# Tracing mutations in a minibinder against an IS200/IS605 family transposase

The surface covered by this binder had two parts: the exposed edge of a β-sheet, and a neighbouring group of helices rich in aromatic and other hydrophobic side chains. It belonged to an IS200/IS605 family transposase from Bacteroidota.

Target sequence: MANTYTSLVVQTVFAVKYRSSMLDKAWRQELFGVIGNLINETDCKTYIVNGVSDHVHCLFGFKPVHCLSDVMQSVKSKSSKWLNETSYLQTRFEWQNGFSAFSYSHGQVEKVYRYIKNQEAHHQSQTFINEYRYMLQKYKVEYDQNYLFHPPLEDIQV

Starting binder, 71 residues: DEQFELYQGLPIMVAMPIDRELKIRLLERFLERIRDDGDFEFFFVDDRGRERFVMPKEFIRLRIEQLRREQ

Folding the sequences together gives this model.
Amino acid sequence: MANTYTSLVVQTVFAVKYRSSMLDKAWRQELFGVIGNLINETDCKTYIVNGVSDHVHCLFGFKPVHCLSDVMQSVKSKSSKWLNETSYLQTRFEWQNGFSAFSYSHGQVEKVYRYIKNQEAHHQSQTFINEYRYMLQKYKVEYDQNYLFHPPLEDIQV
Amino acid sequence: DEQFELYQGLPIMVAMPIDRELKIRLLERFLERIRDDGDFEFFFVDDRGRERFVMPKEFIRLRIEQLRREQ
Repeated sequence: MANTYTSLVVQTVFAVKYRSSMLDKAWRQELFGVIGNLINETDCKTYIVNGVSDHVHCLFGFKPVHCLSDVMQSVKSKSSKWLNETSYLQTRFEWQNGFSAFSYSHGQVEKVYRYIKNQEAHHQSQTFINEYRYMLQKYKVEYDQNYLFHPPLEDIQV
Repeated sequence: DEQFELYQGLPIMVAMPIDRELKIRLLERFLERIRDDGDFEFFFVDDRGRERFVMPKEFIRLRIEQLRREQ
């Protein structure tokens, strides 16, 4: 019987280091399967793992006795090792440090599951940077396109 | 649904290393629009390393405070 007694359902999000679009469509589903198995090995229950070229969404249940940061550290460490042991990439693969997460009631699980399942369809043309530009424009935050990411540090040299 | 979009946008926004002042301004716009009446909480780690889930408005306020201290 599935572990229906998990007291928290969480979505976690983490990204490829530097937001590089390194997760190739040809093999990313295999990677997502590996991530799901790694989550299960931490005594959690994976509902879905999906993503696009530069980030991953995981939906899973976990027990409050587990530390979420420890689960994610284990999953990220082992999945990057797995990917680096393949021949899929020409350069060393790293996840960006950290992750984002949120929890919600079981009543929201199906809506979030469908959102994550359709991630490729919704974000096929949307990297992190394009999603950020969309949000800046939608919420009317003015910006200089030349300085969107890590502005030059020349003013620190004085 | 604007609320769902705001909730899904926050993890993405936090993960991106963009200009700090720009991130703060965007977070302020989210704070004006986001509601605490959904069934969503956000994972936050404070300066002492304590892990907790907090409501959306508190999460945004805490994150803005962290960004301002990093300046």

The binder laid its first strand along target residues Ala101 to Ser105, while its first two helices and the loop between them reached target residues including Tyr115, Phe128, Tyr132 and Tyr139. All structures and binding effects described here were computed, not measured. Each candidate was made by mutating the best design so far, and the target sequence never changed.

## 1. M16Y and R33W

Binder Met16, in the loop between the helices, lay against target Arg19, Phe128, Tyr132 and Phe149, and binder Arg33 rested on target Tyr139. With M16Y and R33W applied, predicted binding was greatly reduced, and both were dropped. The candidate could not be placed reliably on the target. Tyrosine may have been too bulky for the space around the flexible methionine, but neither mutation was tested alone.

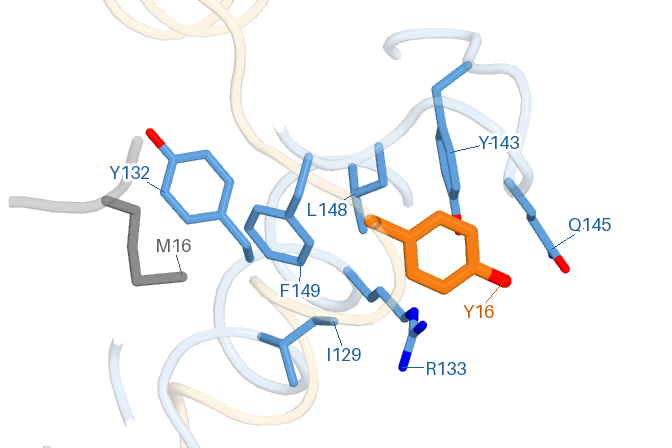
M16Y overlaid on the earlier pose near target Tyr132 and Phe149, with the old side chain gray, the new one orange and target residues blue. Here and below, any dashes link polar atoms that lie close in one sampled model; only those that persist from model to model count as bonds in the text.

## 2. P11N and I18L

In the binder's first helix, Pro11 touched target Val13 and Phe102 and made a backbone hydrogen bond to Ser100. Binder Ile18 met target Tyr132 and Phe149. In the calculations, P11N with I18L appeared to boost binding greatly, and this became the best design so far.

Asn11 kept the backbone bond and added hydrogen bonds to target Ser100 and the backbone of Ala101, while Leu18 kept isoleucine's partners. Satisfying polar groups at the sheet edge plausibly helped, although the gain belonged to the pair.

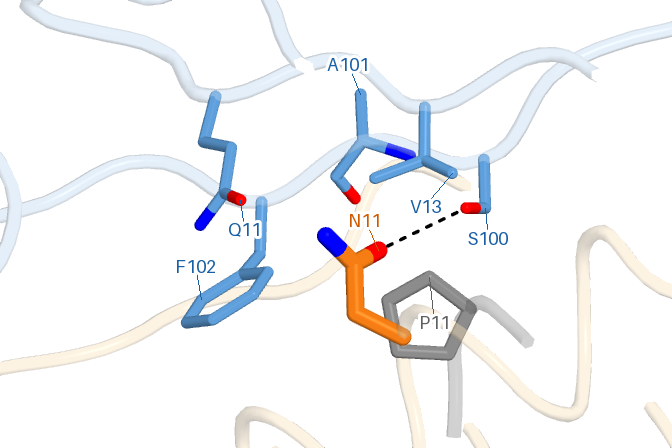
P11N beside target Ser100, Ala101 and Phe102.

## 3. F4V and E5W

Early in the first helix, binder Phe4 nestled against target Lys111, Val112 and Tyr115, and binder Glu5 formed a salt bridge with target Lys138. The short version for F4V with E5W was that binding was predicted to worsen, so neither was kept. Trp5 lay against target Tyr134 and Lys138, but Val4 found no lasting partner. Losing the aromatic packing, the charge pair or both could explain the decline.

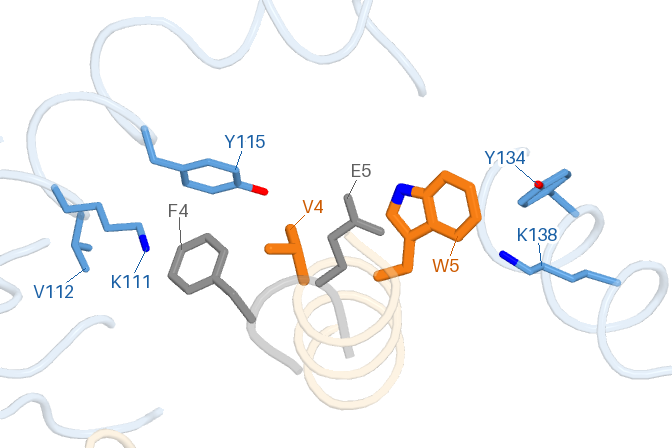
F4V and E5W with target Lys111, Val112, Tyr115, Tyr134 and Lys138.

## 4. E51Y

Glu51, on the binder's second strand, hydrogen-bonded to target Ser69. The modelled interaction between the target and the E51Y variant suffered, and glutamate stayed. Tyrosine only grazed target His66 and Cys67, apparently giving up a well-placed polar contact for little packing in return.

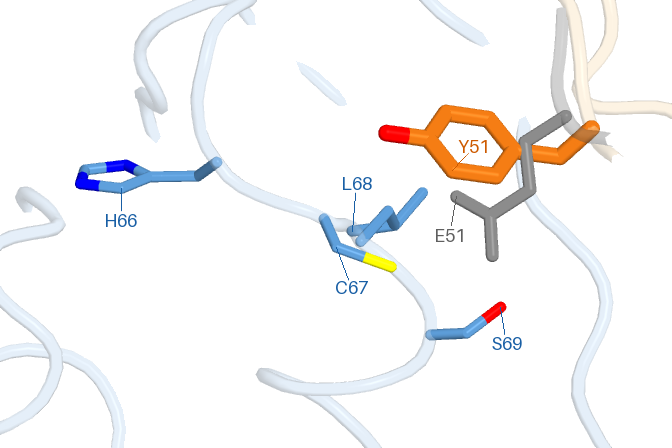
E51Y near target His66, Cys67 and Ser69.

## 5. V14A and K23L

Binder Val14 sat against target Ser100, while Lys23, in the binder's second helix, just brushed target Tyr132. Assessed computationally, the V14A and K23L candidate performed like the best design so far and was not adopted. Both new side chains made only glancing contact, suggesting that neither position bore much load.

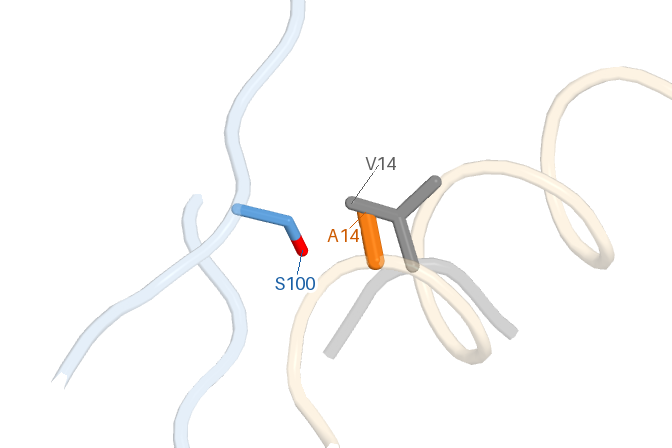
V14A beside target Ser100.

## 6. E41K

Glu41, on the binder's first strand, shared a backbone hydrogen bond with target Ser103. Checked in silico, E41K looked like a severe downgrade and was rejected. No dependable bound arrangement emerged. Lysine has the same backbone groups as glutamate, so that bond alone did not explain the result; the reversed charge may have disturbed the binder or its approach to the target.

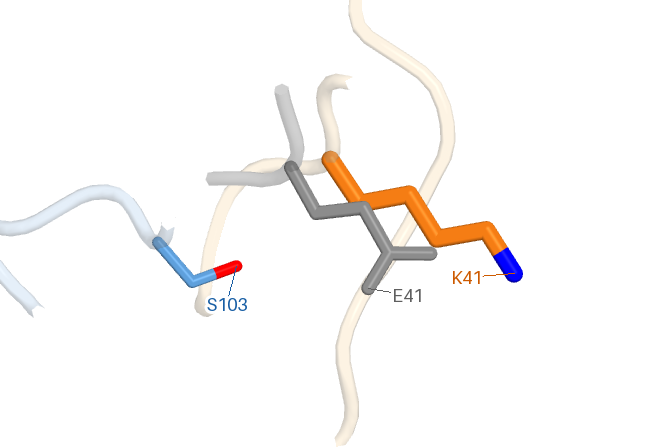
E41K overlaid on the earlier pose beside target Ser103.

## 7. R29L

Arg29, in the binder's second helix, hydrogen-bonded to the backbone of target Tyr139 and leaned on Tyr139 and Val141. With R29L applied, predicted binding was enhanced, and the mutation was carried forward. The binder shifted, and Leu29 settled against target Met135, Leu136 and Tyr139. This hydrophobic patch probably accommodated a shorter, uncharged side chain more readily than arginine, whose charge is costly to shield from water.

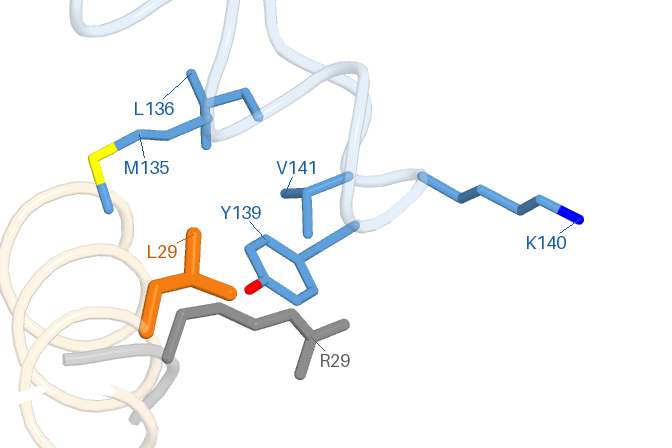
R29L among target Met135, Leu136, Tyr139 and Val141.

## 8. I12T and E41K

Binder Ile12, in the first helix, touched target His57 and Phe128, and binder Glu41 paired with target Ser103. In the calculations, I12T with E41K appeared to compromise binding badly, and both were discarded. The complex could not be modelled with confidence. Because E41K had done similar harm alone, the effect of the smaller, more polar threonine remained unknown.

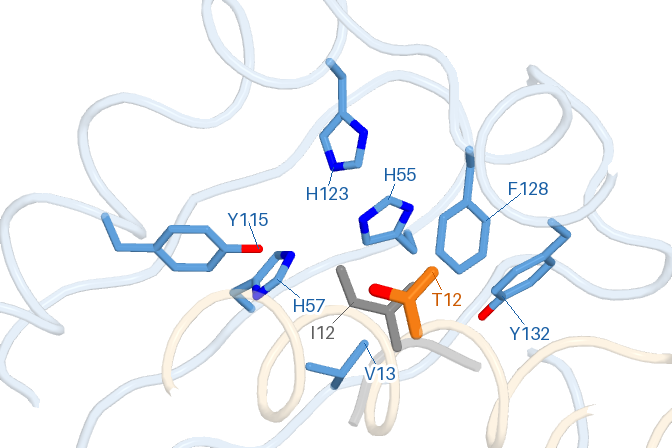
I12T overlaid on the earlier pose near target His57 and Phe128.

## 9. F53W

Phe53, on the binder's second strand, covered target Leu8, Val10, Phe102 and Ser103. In short, F53W was predicted to change little, and it was not kept. Tryptophan reached target Leu68 and Ala101 but left Leu8, so the larger ring seemed to redistribute the packing without improving it.

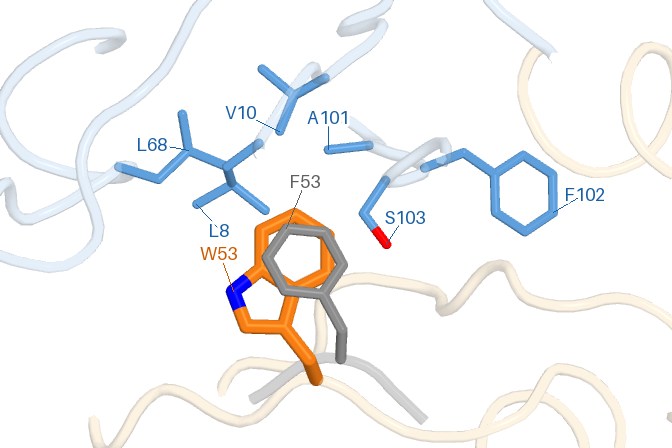
F53W with target Leu8, Val10, Leu68 and Phe102.

## 10. E41K and V45I

Along the binder's first strand, Glu41 bonded to the backbone of target Ser103, and Val45 skimmed target Ser69. The computed interaction with the variant carrying E41K and V45I suffered heavily, and neither was retained. No trustworthy placement was found. Lysine was again the likely cause, masking any effect of the slightly larger isoleucine.

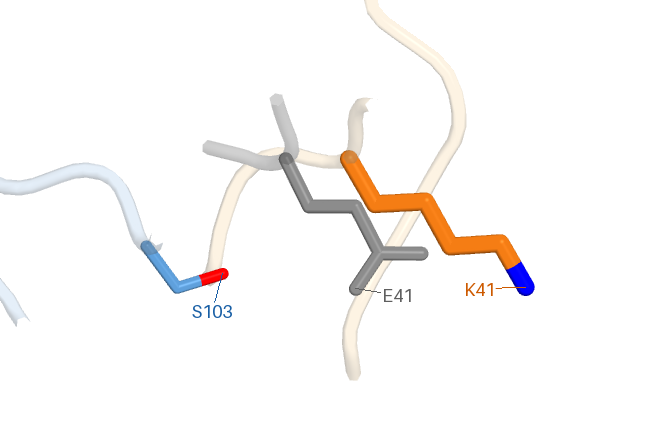
E41K from this candidate, superimposed on the earlier pose near target Ser103.

## 11. L26W and F53L

Binder Leu26, in the second helix, contacted target Tyr132 and Leu136, while binder Phe53 lay across the target sheet. When modelled, the L26W and F53L candidate roughly matched the best design so far, which stayed in place. Trp26 met target Tyr132 and Met135, and Leu53 kept only target Ser103. Binder Phe43 picked up target Val10 and Phe62, perhaps compensating for the missing ring.

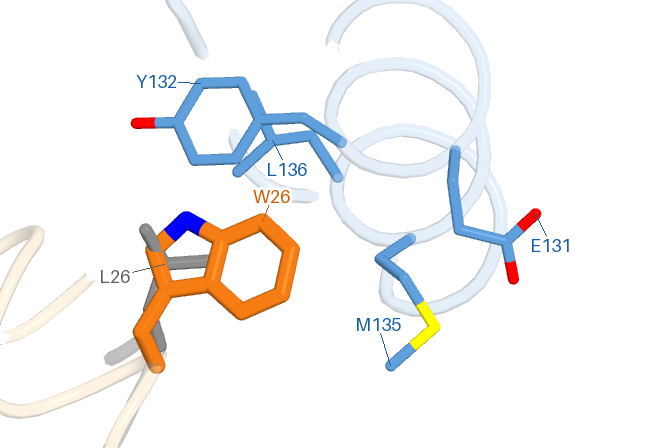
L26W beside target Tyr132, Met135 and Leu136.

## 12. F4A and E32Q

Binder Phe4 rested on target Lys111, Val112 and Tyr115, whereas binder Glu32 hardly reached target Tyr139. Checked in silico, F4A with E32Q looked like a major downgrade and was dropped. Neither new residue held a contact, and binder Asp39 lost its backbone bond to target Ser105. Together with candidate 3, this suggested that the ring at position 4 was an anchor, though it was never changed alone.

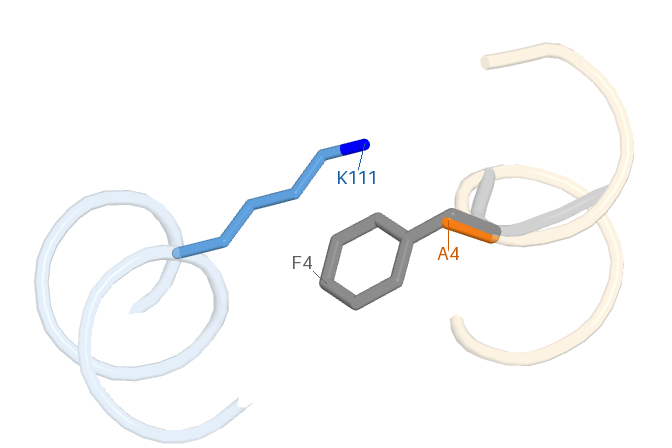
F4A near target Lys111, with the old binder overlaid on the new pose.

## 13. R52E

Arg52, on the binder's second strand, had no persistent target partner. With R52E applied, predicted binding was maintained, and arginine stayed. Glutamate did not engage the target either, which probably explains why this charge reversal was tolerated.

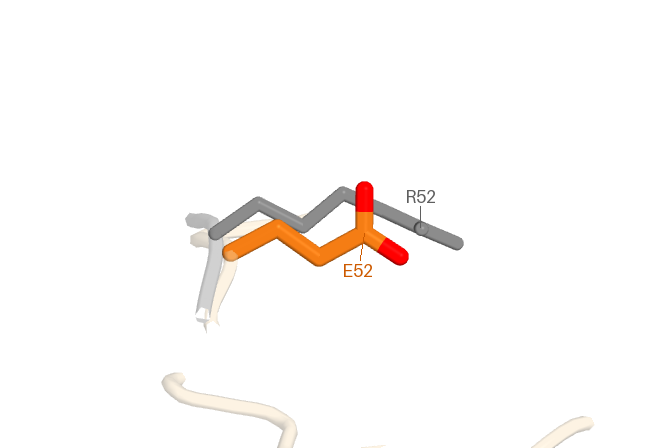
R52E, with no target residue near enough to show.

## 14. K23V

Binder Lys23 by now made no lasting contact with the target. In the calculations, K23V appeared to be neutral, and it was not carried forward. Valine also found no partner. As with leucine earlier, a hydrophobic side chain here seemed to have little to grip.

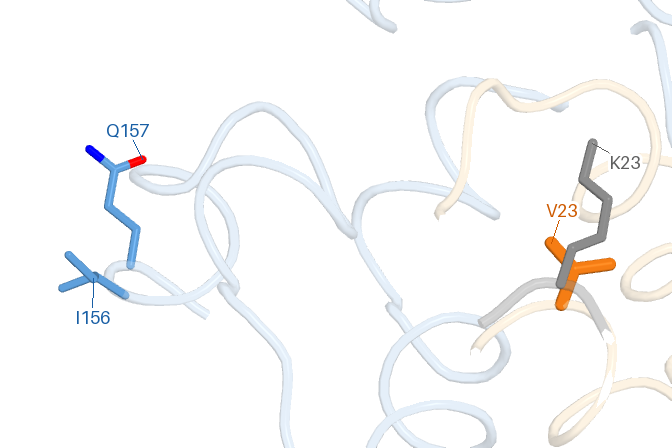
K23V with target Ile156 and Gln157.

## 15. F42A and E70Q

Phe42, on the binder's first strand, touched target Phe102, while Glu70, near the binder's end, had no stable contact. The short version for F42A with E70Q was better predicted binding, making this the best design so far.

Ala42 still touched target Phe102. The binder shifted, bringing its Leu10 onto that same ring and its Glu2 and Leu6 onto target Tyr139. Removing bulk may have let it seat more comfortably, but a contribution from E70Q could not be excluded.

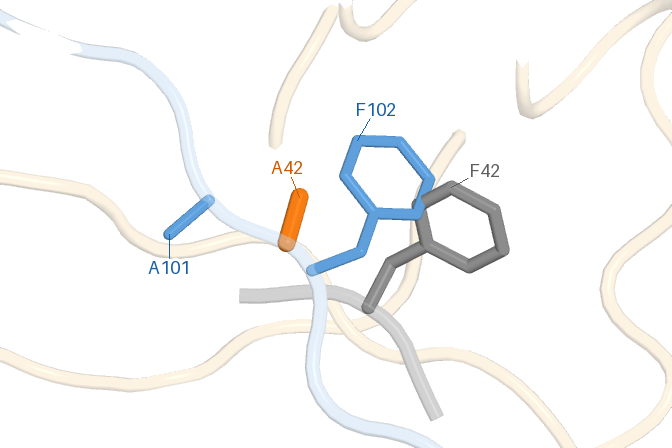
F42A beside target Ala101 and Phe102.

## 16. L18H

In the binder's loop, Leu18 now lay against target Phe128. The modelled interaction with the L18H variant was essentially unaffected, so leucine remained. The binder moved, and histidine hydrogen-bonded to the backbone of target Leu148, apparently an even exchange for the lost packing.

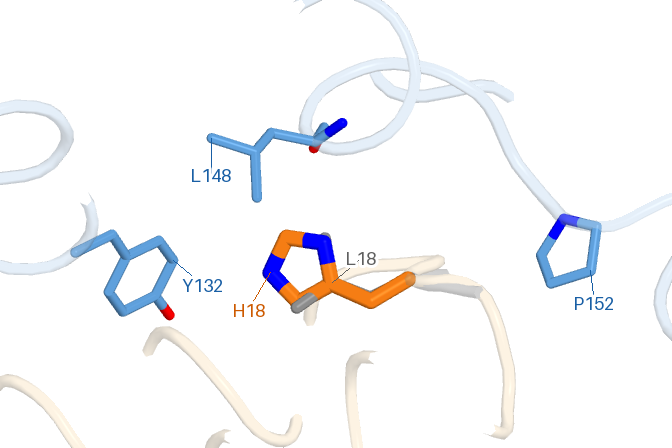
L18H near target Tyr132, Leu148 and Pro152, with the old binder overlaid on the new pose.

## 17. Q8Y and E41N

Binder Gln8, in the first helix, hydrogen-bonded to target Gln11 and Tyr104 and touched Tyr115; binder Glu41 still paired with target Ser103. Assessed computationally, the Q8Y and E41N candidate performed like the best design so far and was set aside.

In a shifted pose, Tyr8 contacted target Gln11, His57 and Tyr115 and hydrogen-bonded to Gln119. Asn41 preserved the strand pairing, suggesting that the earlier trouble came from introducing lysine more than from losing the negative charge.

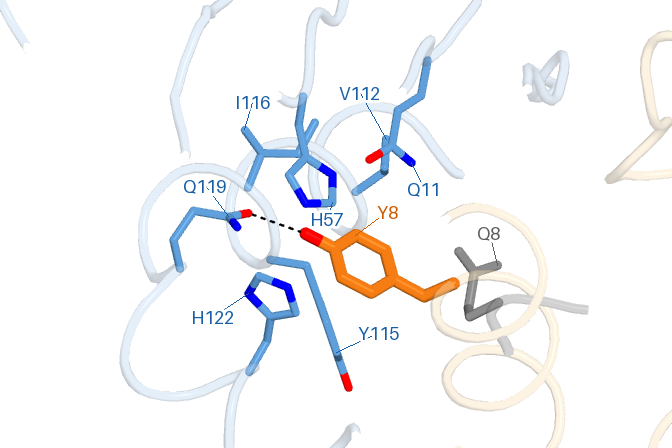
Q8Y among target Gln11, His57, Tyr115 and Gln119.

## 18. L29S and F40G

Binder Leu29 now rested on target Phe149, and binder Phe40, on the first strand, met target Phe102, Tyr104 and Gln108. Checked in silico, L29S with F40G looked like a wash and was not kept. Gly40 only skimmed the sheet, while Ser29 bonded to the backbone of target Tyr139. That bond and new contacts by binder Asn11 and Pro17 may have offset the lost packing.

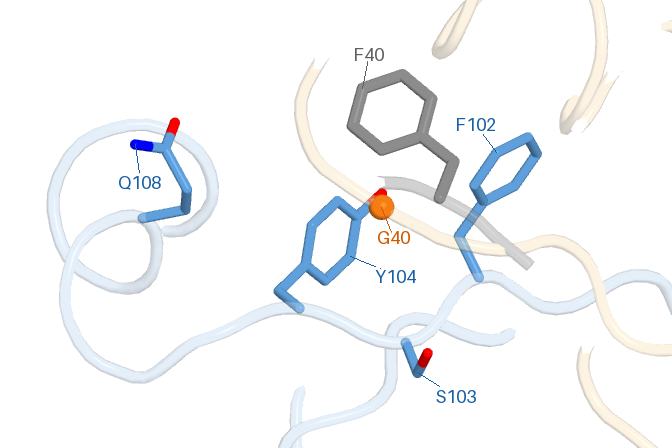
F40G beside target Phe102, Tyr104 and Gln108.

## 19. N11S

Binder Asn11 hydrogen-bonded to target Ser100 and Ala101 and touched Phe102. With N11S applied, binding was expected to stay about the same, and asparagine was retained. Serine lost the bond to target Ala101 but kept both bonds to Ser100 and the Phe102 contact, which seemed to suffice.

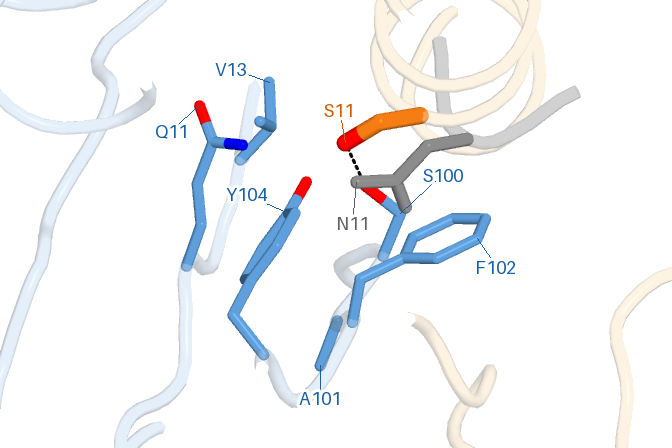
N11S with target Ser100, Ala101 and Phe102.

## The final design and what the target favors

The best design overall was candidate 15, carrying P11N, I18L, R29L, F42A and E70Q. It was predicted to bind far better than the starting design, and its interface was modelled with confidence.

Final sequence: DEQFELYQGLNIMVAMPLDRELKIRLLELFLERIRDDGDFEAFFVDDRGRERFVMPKEFIRLRIEQLRRQQ

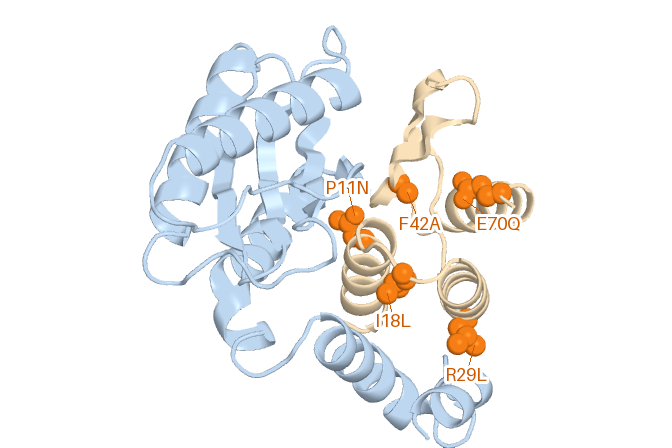
The final complex, with the target pale blue, the binder pale orange and the side chains that differ from the start as orange spheres.

At the sheet edge, the predictions favored backbone pairing of binder positions 39, 41 and 43 with target Ser105, Ser103 and Ala101. They also favored a small polar side chain, asparagine or serine, at binder position 11 to engage target Ser100. Alanine at binder position 42 suited target Phe102, though it was tested only alongside E70Q.

Against the target helices, the favored designs kept an aromatic ring at binder position 4, beside target Tyr115, and the hydrophobic binder residues Ile12 and Met16, beside target Phe128. Position 29 appeared to prefer an uncharged residue: leucine improved on arginine, and serine was later tolerated in a pair. Binder positions 18, 23, 52 and 53 were forgiving.

The predictions argued most clearly against lysine at position 41, and also against replacing Glu51 with tyrosine. On the weaker evidence of paired mutations, they discouraged shrinking Phe4 or introducing large aromatic side chains at positions 16 and 33 together.